# Side-chain changes in a minibinder for a PqqD family protein

The binder covers a composite surface on a PqqD family protein from Thermoplasmata: a β-strand, the largely nonpolar helical face beside it, and a loop near the N-terminus. Both the structures and the binding outcomes described here come from computation, and none has been measured.

Target sequence: MRVKSEKKGFKLEIDKNAKPIRTAEWYEEEGLIRLKVIKFEGRLGKWLCNTLNKPNHIIVNLDEMGSFIWKRCDGKTTIGEILDELKESMGERFEKEGMEPRSFFFLHMLRNQGFIVWREEE

Starting 89-residue minibinder: QSFEEAARKGGYRVINLNFDLAWELRQRFLDMVAEYMEEAEEKGLNPEERRKLLMKRFAEFVKEEKKTKYPDPVDIQADYFKDELEQLQ

Predicted starting complex, target first:
Amino acid sequence: MRVKSEKKGFKLEIDKNAKPIRTAEWYEEEGLIRLKVIKFEGRLGKWLCNTLNKPNHIIVNLDEMGSFIWKRCDGKTTIGEILDELKESMGERFEKEGMEPRSFFFLHMLRNQGFIVWREEE
Amino acid sequence: QSFEEAARKGGYRVINLNFDLAWELRQRFLDMVAEYMEEAEEKGLNPEERRKLLMKRFAEFVKEEKKTKYPDPVDIQADYFKDELEQLQ
């Protein structure tokens, strides 16, 4: 058992030179991002559809922070640059609130769901 | 009519992914893993018993978290948590 960085957790490692790129359909409404997962047949959607005998439409609402990060997942901005922009926006709160590991986690979740992929930089 | 109301009337399932609450859910997931490890060690469970206990605790965790006012992200995060749990085995 390990996880000294979080005491109880798993490592949240990410290549800051990676360039995340949006792969989900999305639109912006009142400054916030909405992900439109109409053909959601991945593990999450498949499980929900089978269990609930149900819809193949899912809308994922992102909040301000999620929207900030998502908008910068353009395949041209490195994760390091996204974090720098967030740090400029938050000032001292960035470090105080531990935003780097929290942003890494959020990006890992988006990638795990297939909403983004990495575009590796050499 | 709000976006969420229109989406539900149109047959869409709406999931609200809040950045802070998603992080807090992960912290509670990690707490569950720590409790599992303590129980497995205290009881001297073999690998098969550990796997069964972990899956049982994880299923209970998902079920209980869906009873909160932030149930939707559990569906999104559960797949990621399952991948993390596989690293323990």
């Amino acid at each position: 058992m390990r996880v000294k960085s979080e005491k109880k957790g798993f490592k949240l490692e990410i290549d800051k030179n990676a360039k995340p790129i949006r792969t989900a359909e999305w639109y912006e409404e009142e400054g916030l991002i909405r992900l439109k997962v109409i053909k959601f047949e991945g593990r999450l959607g498949k499980w929900l559809c089978n269990t609930l005998n149900k819809p193949n439409h899912i809308i994922v609402n992102l909040d301000e922070m999620g929207s900030f990060i998502w908008k910068r997942c353009d395949g041209k901005t490195t994760i390091g640059e996204i974090l720098d922009e967030l740090k400029e926006s938050m000032g001292e709160r960035f470090e105080k609130e531990g935003m780097e590991p929290r942003s890494f986690f959020f990006l890992h979740m988006l990638r795990n769901q297939g909403f983004i992929v990495w575009r590796e930089e050499e | 009519q709000s976006f969420e109301e229109a989406a539900r009337k149109g047959g869409y399932r709406v999931i609200n992914l809040n950045f802070d609450l998603a992080w807090e859910l992960r912290q509670r997931f990690l707490d569950m893993v720590a409790e599992y490890m303590e129980e497995a060690e205290e009881k001297g469970l073999n690998p098969e018993e550990r796997r069964k206990l972990l899956m049982k605790r994880f299923a209970e965790f998902v079920k209980e978290e869906k009873k909160t006012k932030y149930p939707d992200p559990v569906d999104i995060q559960a797949d990621y948590f399952k991948d993390e749990l596989e690293q323990l085995q």

The binder's strand pairs with target H57, I59 and N61, while its second and fourth helices lie against the helical face and the loop. Each step alters the best design so far, initially the starting sequence, and is compared with it. All changes are in the binder.

## 1. R26→F and Q87→V

Binder R26, in helix 2, hydrogen-bonds to the backbone of target F10 and rests on L12 and F105; binder Q87, in helix 4, grazes target F10. Predicted affinity is essentially unchanged, and the starting design stays. The new ring touches only target F105, and the valine has no steady partner. Aromatic packing may offset the lost hydrogen bond.

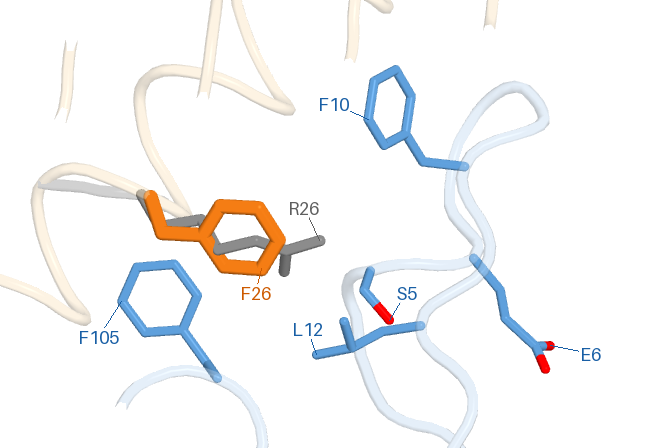
R26→F near target F10, L12 and F105, with the old side chain gray, the new one orange and target residues blue. Each close-up shows one of several predicted models, with close polar atoms joined by dashes; some don't hold up in repeat predictions, and the text doesn't count them.

## 2. L30→M and Y80→D

Binder L30, in helix 2, meets target G9 and F10, while binder Y80, in helix 4, lies against target F105, H108 and N112. The pair is predicted to destabilize the complex and is dropped. The pose shifts, with methionine keeping target F10 and aspartate reaching only target M109. A short, charged side chain is probably a poor cover for this surface.

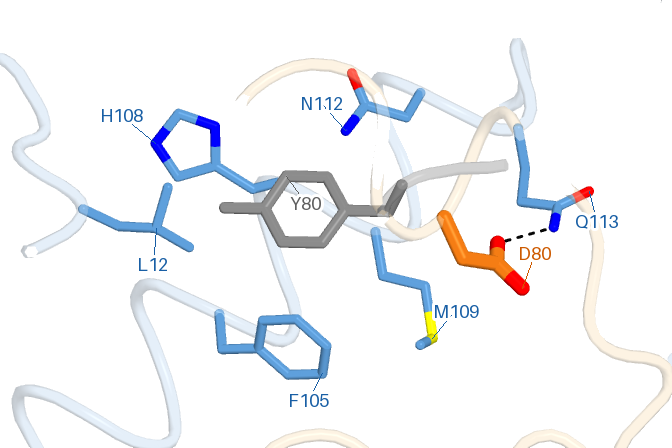
Y80→D among target F105, H108, M109 and N112.

## 3. W23→I and M37→I

Both lie in helix 2. Binder W23 spans target L12, P101, R102 and F105; binder M37 has no steady contact. The variant is inferior by the score and is set aside. Isoleucine at 23 retains only target R102 and F105, and position 37 stays unengaged, suggesting that the breadth of the indole matters.

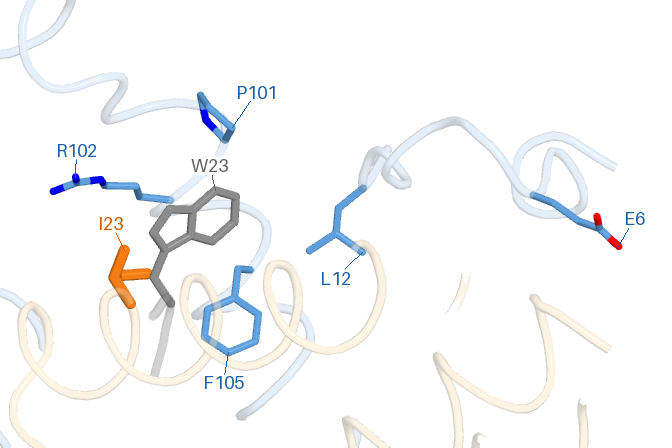
W23→I beside target L12, P101, R102 and F105.

## 4. L17→M and L30→S

Binder L17, in the strand, pairs with the backbone of target N61 and nestles against L62, F106 and M109. Binder L30 touches target G9 and F10. Predicted affinity is lower, and neither change is kept. Methionine adds target V60 and L110, but serine hardly reaches target F10. Lost cover on that ring could be responsible, as could the cost of ordering a flexible methionine.

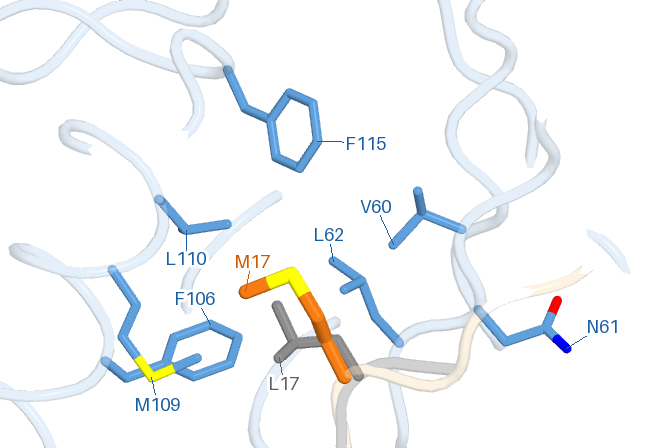
L17→M among target V60, L62, F106, M109 and L110.

## 5. L17→R and L30→I

The same binder leucines change, one lying against target L62, F106 and M109, the other against G9 and F10. By the model, this variant is far less likely to bind, and it is discarded. No reliable pose emerges. Burying arginine's charge among nonpolar side chains is the likeliest difficulty.

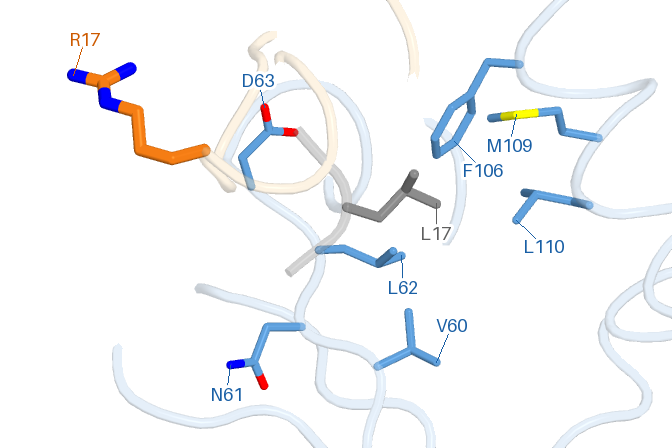
L17→R laid onto the earlier pose, near target L62, F106 and M109.

## 6. I15→L and I76→L

Binder I15, in the strand, rests on target I58 and pairs with I59 and N61. Binder I76, in helix 4, touches target Q113 and hydrogen-bonds to it through its backbone. The score is about level, so the starting design remains. Both leucines preserve the hydrogen bonds, and the one at 76 now leans on target V60. Either isomer appears to fit these sites.

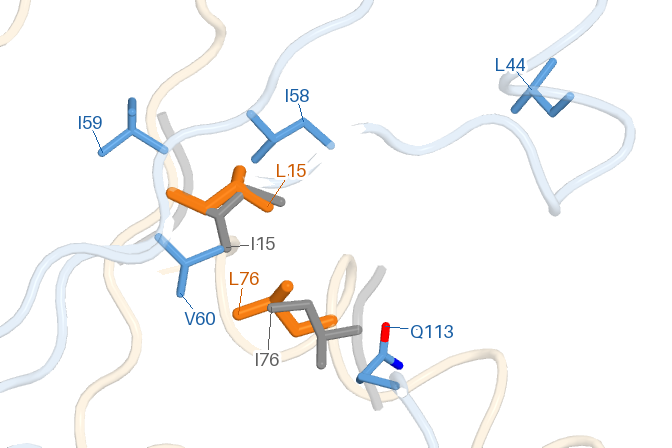
I15→L and I76→L with target I58, I59, V60 and Q113.

## 7. I76→L, Y80→F and E84→Q

Along helix 4, binder I76 meets target Q113, binder Y80 meets target F105, H108 and N112, and binder E84 meets target F10. The combination is predicted to stabilize the complex and becomes the best design so far. Phenylalanine contacts target L12, F105 and N112, while the leucine keeps its backbone bond and glutamine stays on target F10. Shedding a hydroxyl and a charge plausibly suits these nonpolar neighbours, though no change is isolated.

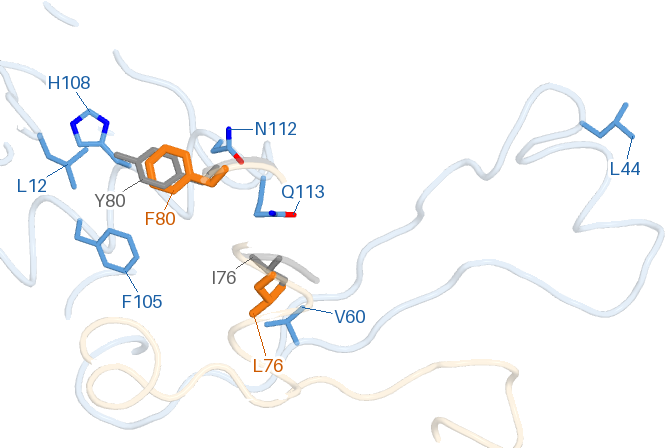
Y80→F and I76→L with target L12, V60, F105, N112 and Q113.

## 8. E4→Y and F19→K

Binder E4, in helix 1, has no steady partner. Binder F19, in helix 2, sits among target M65, I69, M99, R102, S103 and F106, its backbone bonded to D63. A large predicted loss follows, and the pair is abandoned. The binder cannot be placed with confidence, probably because lysine brings charge into a greasy pocket beside target R102.

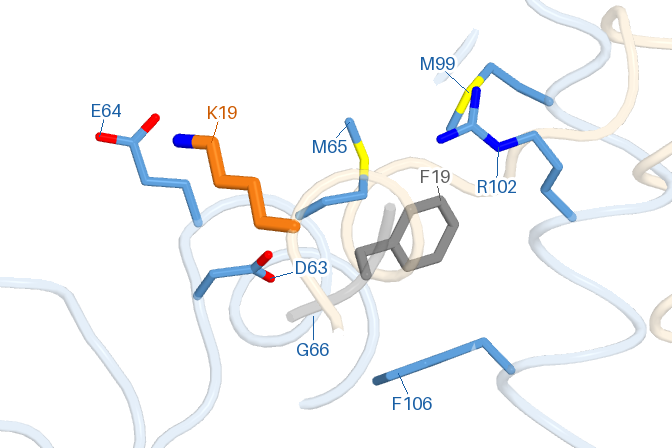
F19→K laid onto the earlier pose, near target M65, M99, R102 and F106.

## 9. F19→M and Q87→R

Binder F19 fills that same pocket, and binder Q87 now brushes target G9. Predicted affinity falls, so the step 7 design stands. Methionine keeps the backbone bond and gains packing on target D63 and G66, but loses M99 and S103; the arginine finds no steady partner. A flexible chain seems to fill the pocket less well than a ring.

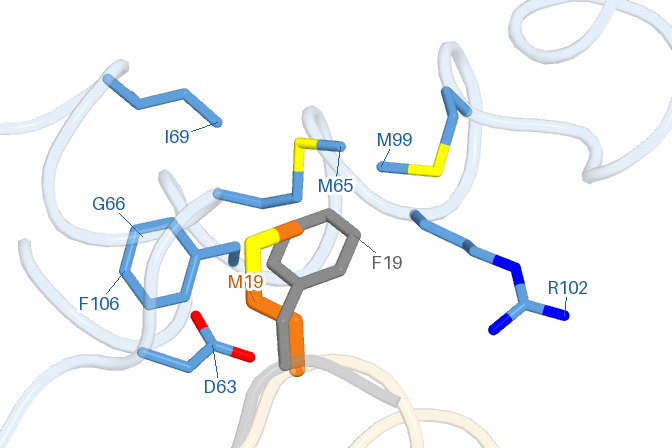
F19→M among target D63, M65, G66, M99 and F106.

## 10. G11→W, N18→E and V33→A

Two binder loop residues make only glancing contact, G11 with target P55 and H57, and N18 with target D63. Binder V33, in helix 2, rests on target F10. The variant is far inferior by the score and is dropped. Without a dependable pose, the cause is open: tryptophan may strain the loop, glutamate may repel target D63, or alanine may uncover target F10.

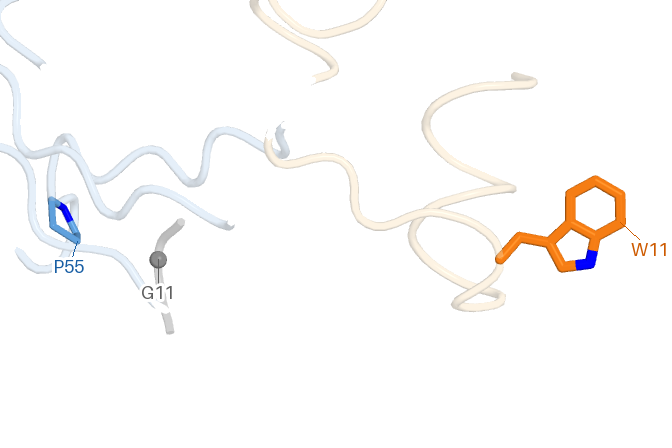
G11→W laid onto the earlier pose, beside target P55.

## 11. I15→L and L30→F

Binder I15 lies on target I58, and binder L30 on target F10. The model finds this pair less likely to bind, and it is not kept. Leucine at 15 reproduces the old contacts, while phenylalanine adds target G9 and binder R26 loses target L12. Since I15→L appears tolerated in step 6, the bulkier ring is the more likely cause.

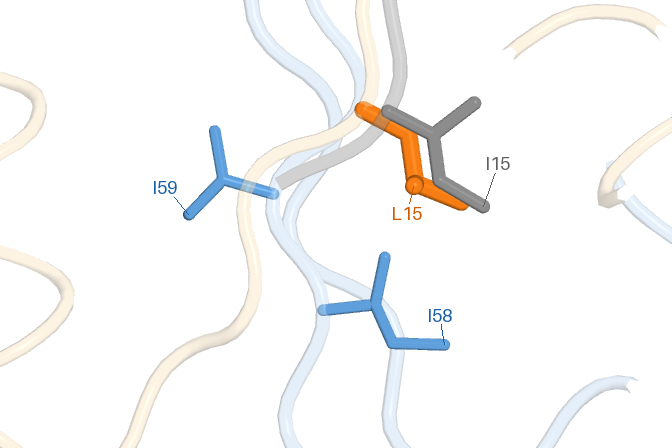
I15→L beside target I58 and I59.

## 12. R13→V, W23→A and V33→Q

Binder R13, in the strand, pairs with target H57 and I59. Binder W23 covers target P101, R102 and F105, and binder V33 touches target F10. These changes are predicted to destabilize the complex greatly and are discarded. Strand pairing survives and glutamine still meets target F10, but alanine reaches only target R102, and binder R26 loses its hydrogen bond. As in step 3, removing the indole probably contributes.

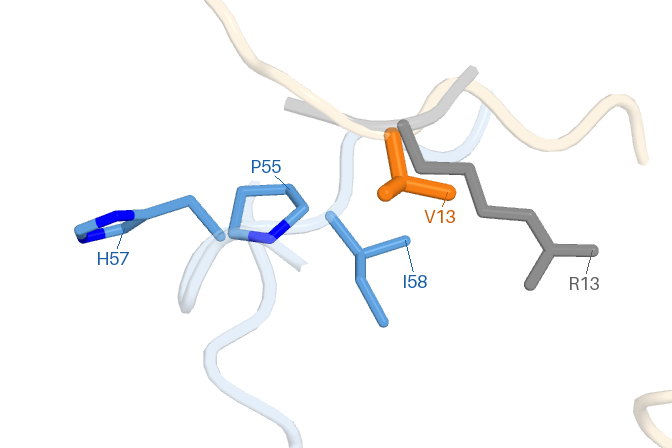
R13→V near target P55, H57 and I58.

## 13. E38→K and Q77→M

Binder E38, in helix 2, has no steady target contact; binder Q77, in helix 4, touches target F105 and M109. The result is a predicted loss, and the step 7 design remains. Methionine keeps both partners and lysine gains none. Binder A22 loses target M109, but the contacts offer no clear explanation.

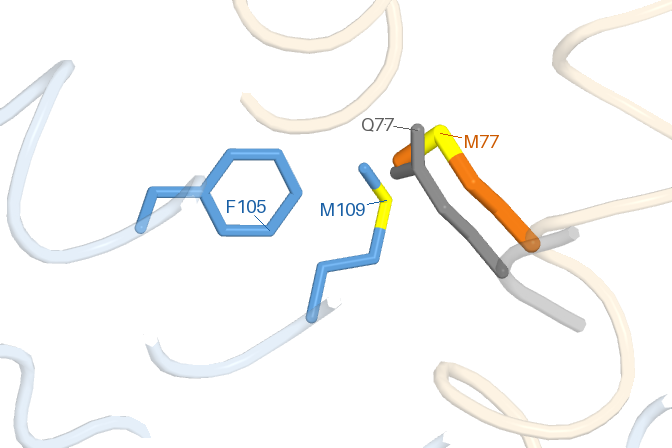
Q77→M beside target F105 and M109.

## 14. M37→F, L76→Y and L85→H

Binder M37 has no steady partner, binder L76 bonds through its backbone to target Q113, and binder L85, in helix 4, skims target F10. Predicted affinity is much lower, and the set is dropped. Phenylalanine reaches target E6, but neither tyrosine nor histidine holds a contact. Tyrosine may be too large to keep this end of helix 4 seated.

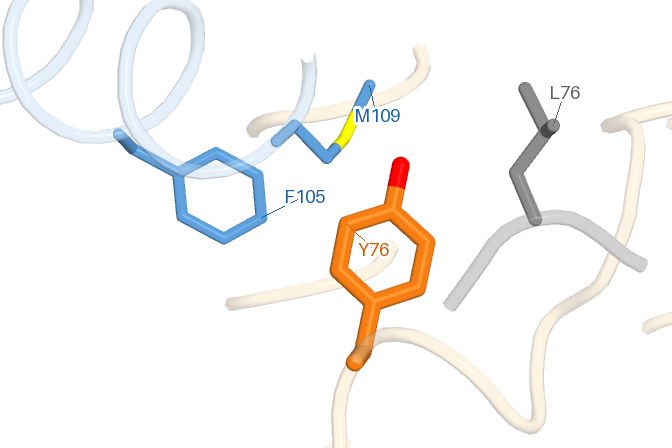
L76→Y with the old binder laid onto the new pose, near target F105 and M109.

## 15. I15→L and P71→A

Binder I15 rests on target I58, whereas binder P71, at the start of helix 4, has no steady target contact. The pair is superior by the score and is carried forward. Neither position changes partners, but binder L76 gains target V60, and binder F80 and D83 form hydrogen bonds to target N112. Removing proline may let the helix settle differently, although its effect is not separated from the leucine's.

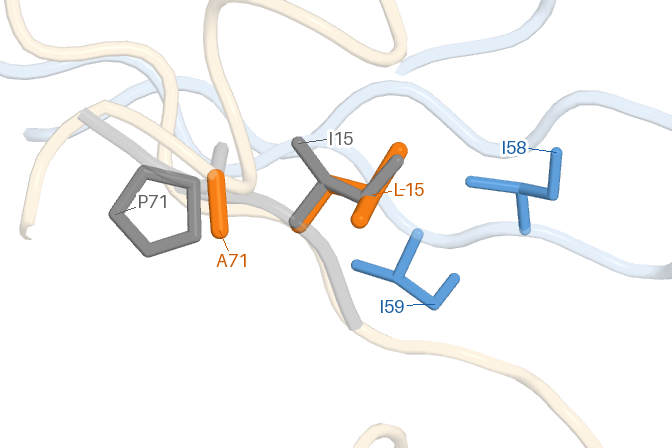
I15→L and P71→A, with target I58 and I59.

## 16. F3→M, L17→A and L76→P

Binder F3, in helix 1, touches target Y27. Binder L17 contacts target V60, L62, F106 and M109, and binder L76 contacts target V60 and Q113. Binding is far less likely by the model, and the step 15 design stands. No trustworthy pose is found. Alanine would leave a cavity, and proline could distort the backbone that bonds to target Q113.

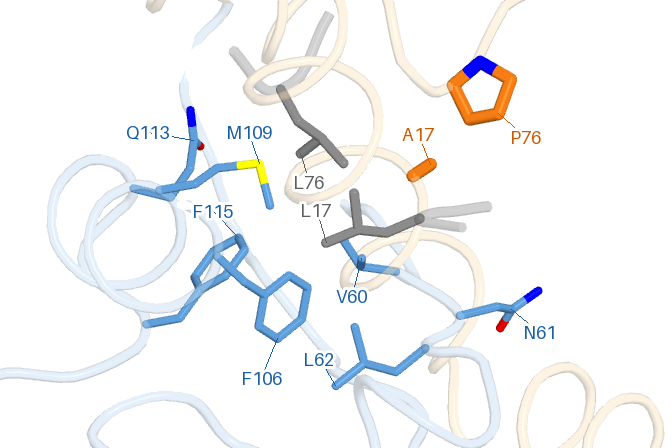
L17→A and L76→P laid onto the earlier pose, near target V60, L62, F106, M109 and Q113.

## 17. L15→G and L88→V

Binder L15 covers target I58, and binder L88, in helix 4, touches target F10. The predicted loss is large, and both are discarded. Valine keeps its partner and glycine keeps the strand hydrogen bonds, but target I58 loses this cover and the pose shifts. Backbone pairing alone seems insufficient, and glycine may also loosen the strand.

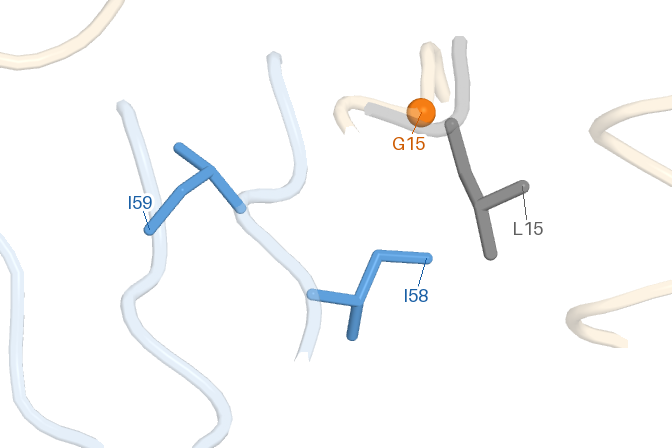
L15→G beside target I58 and I59.

## 18. F3→P and Q77→A

Binder F3 touches target Y27, and binder Q77 lies against target F105 and M109. Predicted affinity is higher, making this the best design so far. Proline has no steady contact, alanine keeps target M109, and binder W23 regains target L12. A small, helix-favoring residue at 77 may allow a closer fit, but the two changes cannot be credited separately.

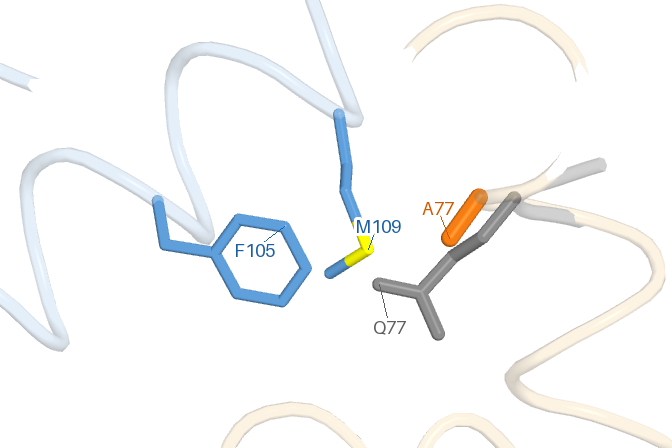
Q77→A beside target F105 and M109.

## 19. E41→A and L76→V

Binder E41, in helix 2, has no steady partner. Binder L76 now contacts target L44, V60, Q113 and F115. There is no clear predicted gain or loss, and the step 18 design stays. Alanine remains unengaged, while valine packs only on target M109 but preserves the backbone bond to Q113. That bond may matter more than the exact aliphatic shape.

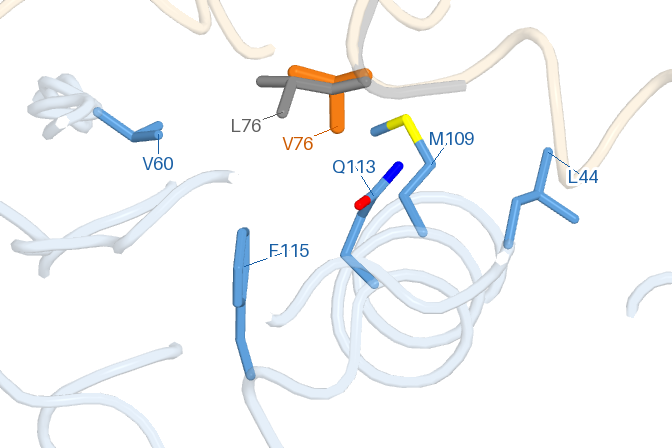
L76→V among target L44, V60, M109, Q113 and F115.

## What the predictions favor

The best design overall comes from step 18. It carries F3→P, I15→L, P71→A, I76→L, Q77→A, Y80→F and E84→Q, has a confidently modelled interface, and is far superior to the start by the score.

Final sequence: QSPEEAARKGGYRVLNLNFDLAWELRQRFLDMVAEYMEEAEEKGLNPEERRKLLMKRFAEFVKEEKKTKYADPVDLAADFFKDQLEQLQ

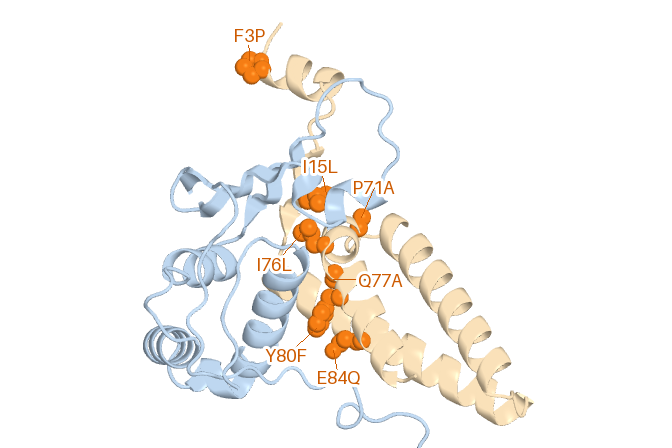
The final complex, with the target pale blue, the binder pale orange and side chains that differ from the start as orange spheres.

Because changes come in groups, preferences at single positions are inferences. The predictions favor a binder strand paired with target H57, I59 and N61, with leucine or isoleucine at 15 covering target I58 and leucine at 17 against target L62, F106 and M109. In helix 2, they favor phenylalanine at 19 in the pocket around target M65 and F106, and tryptophan at 23 across target P101, R102 and F105. Binder D20 forms a salt bridge to target R102 nearby, and binder F29, L30 and V33 gather around target F10.

In helix 4, the favored pattern is an aliphatic residue at 76 with its backbone bonded to target Q113, alanine at 77, phenylalanine at 80 over target L12 and F105, and glutamine at 84. The predictions argue against charge at binder positions 17, 19 and 80, against trimming the side chains at 15, 17 and 23, against replacing the leucine at 30, and against tyrosine or proline at 76.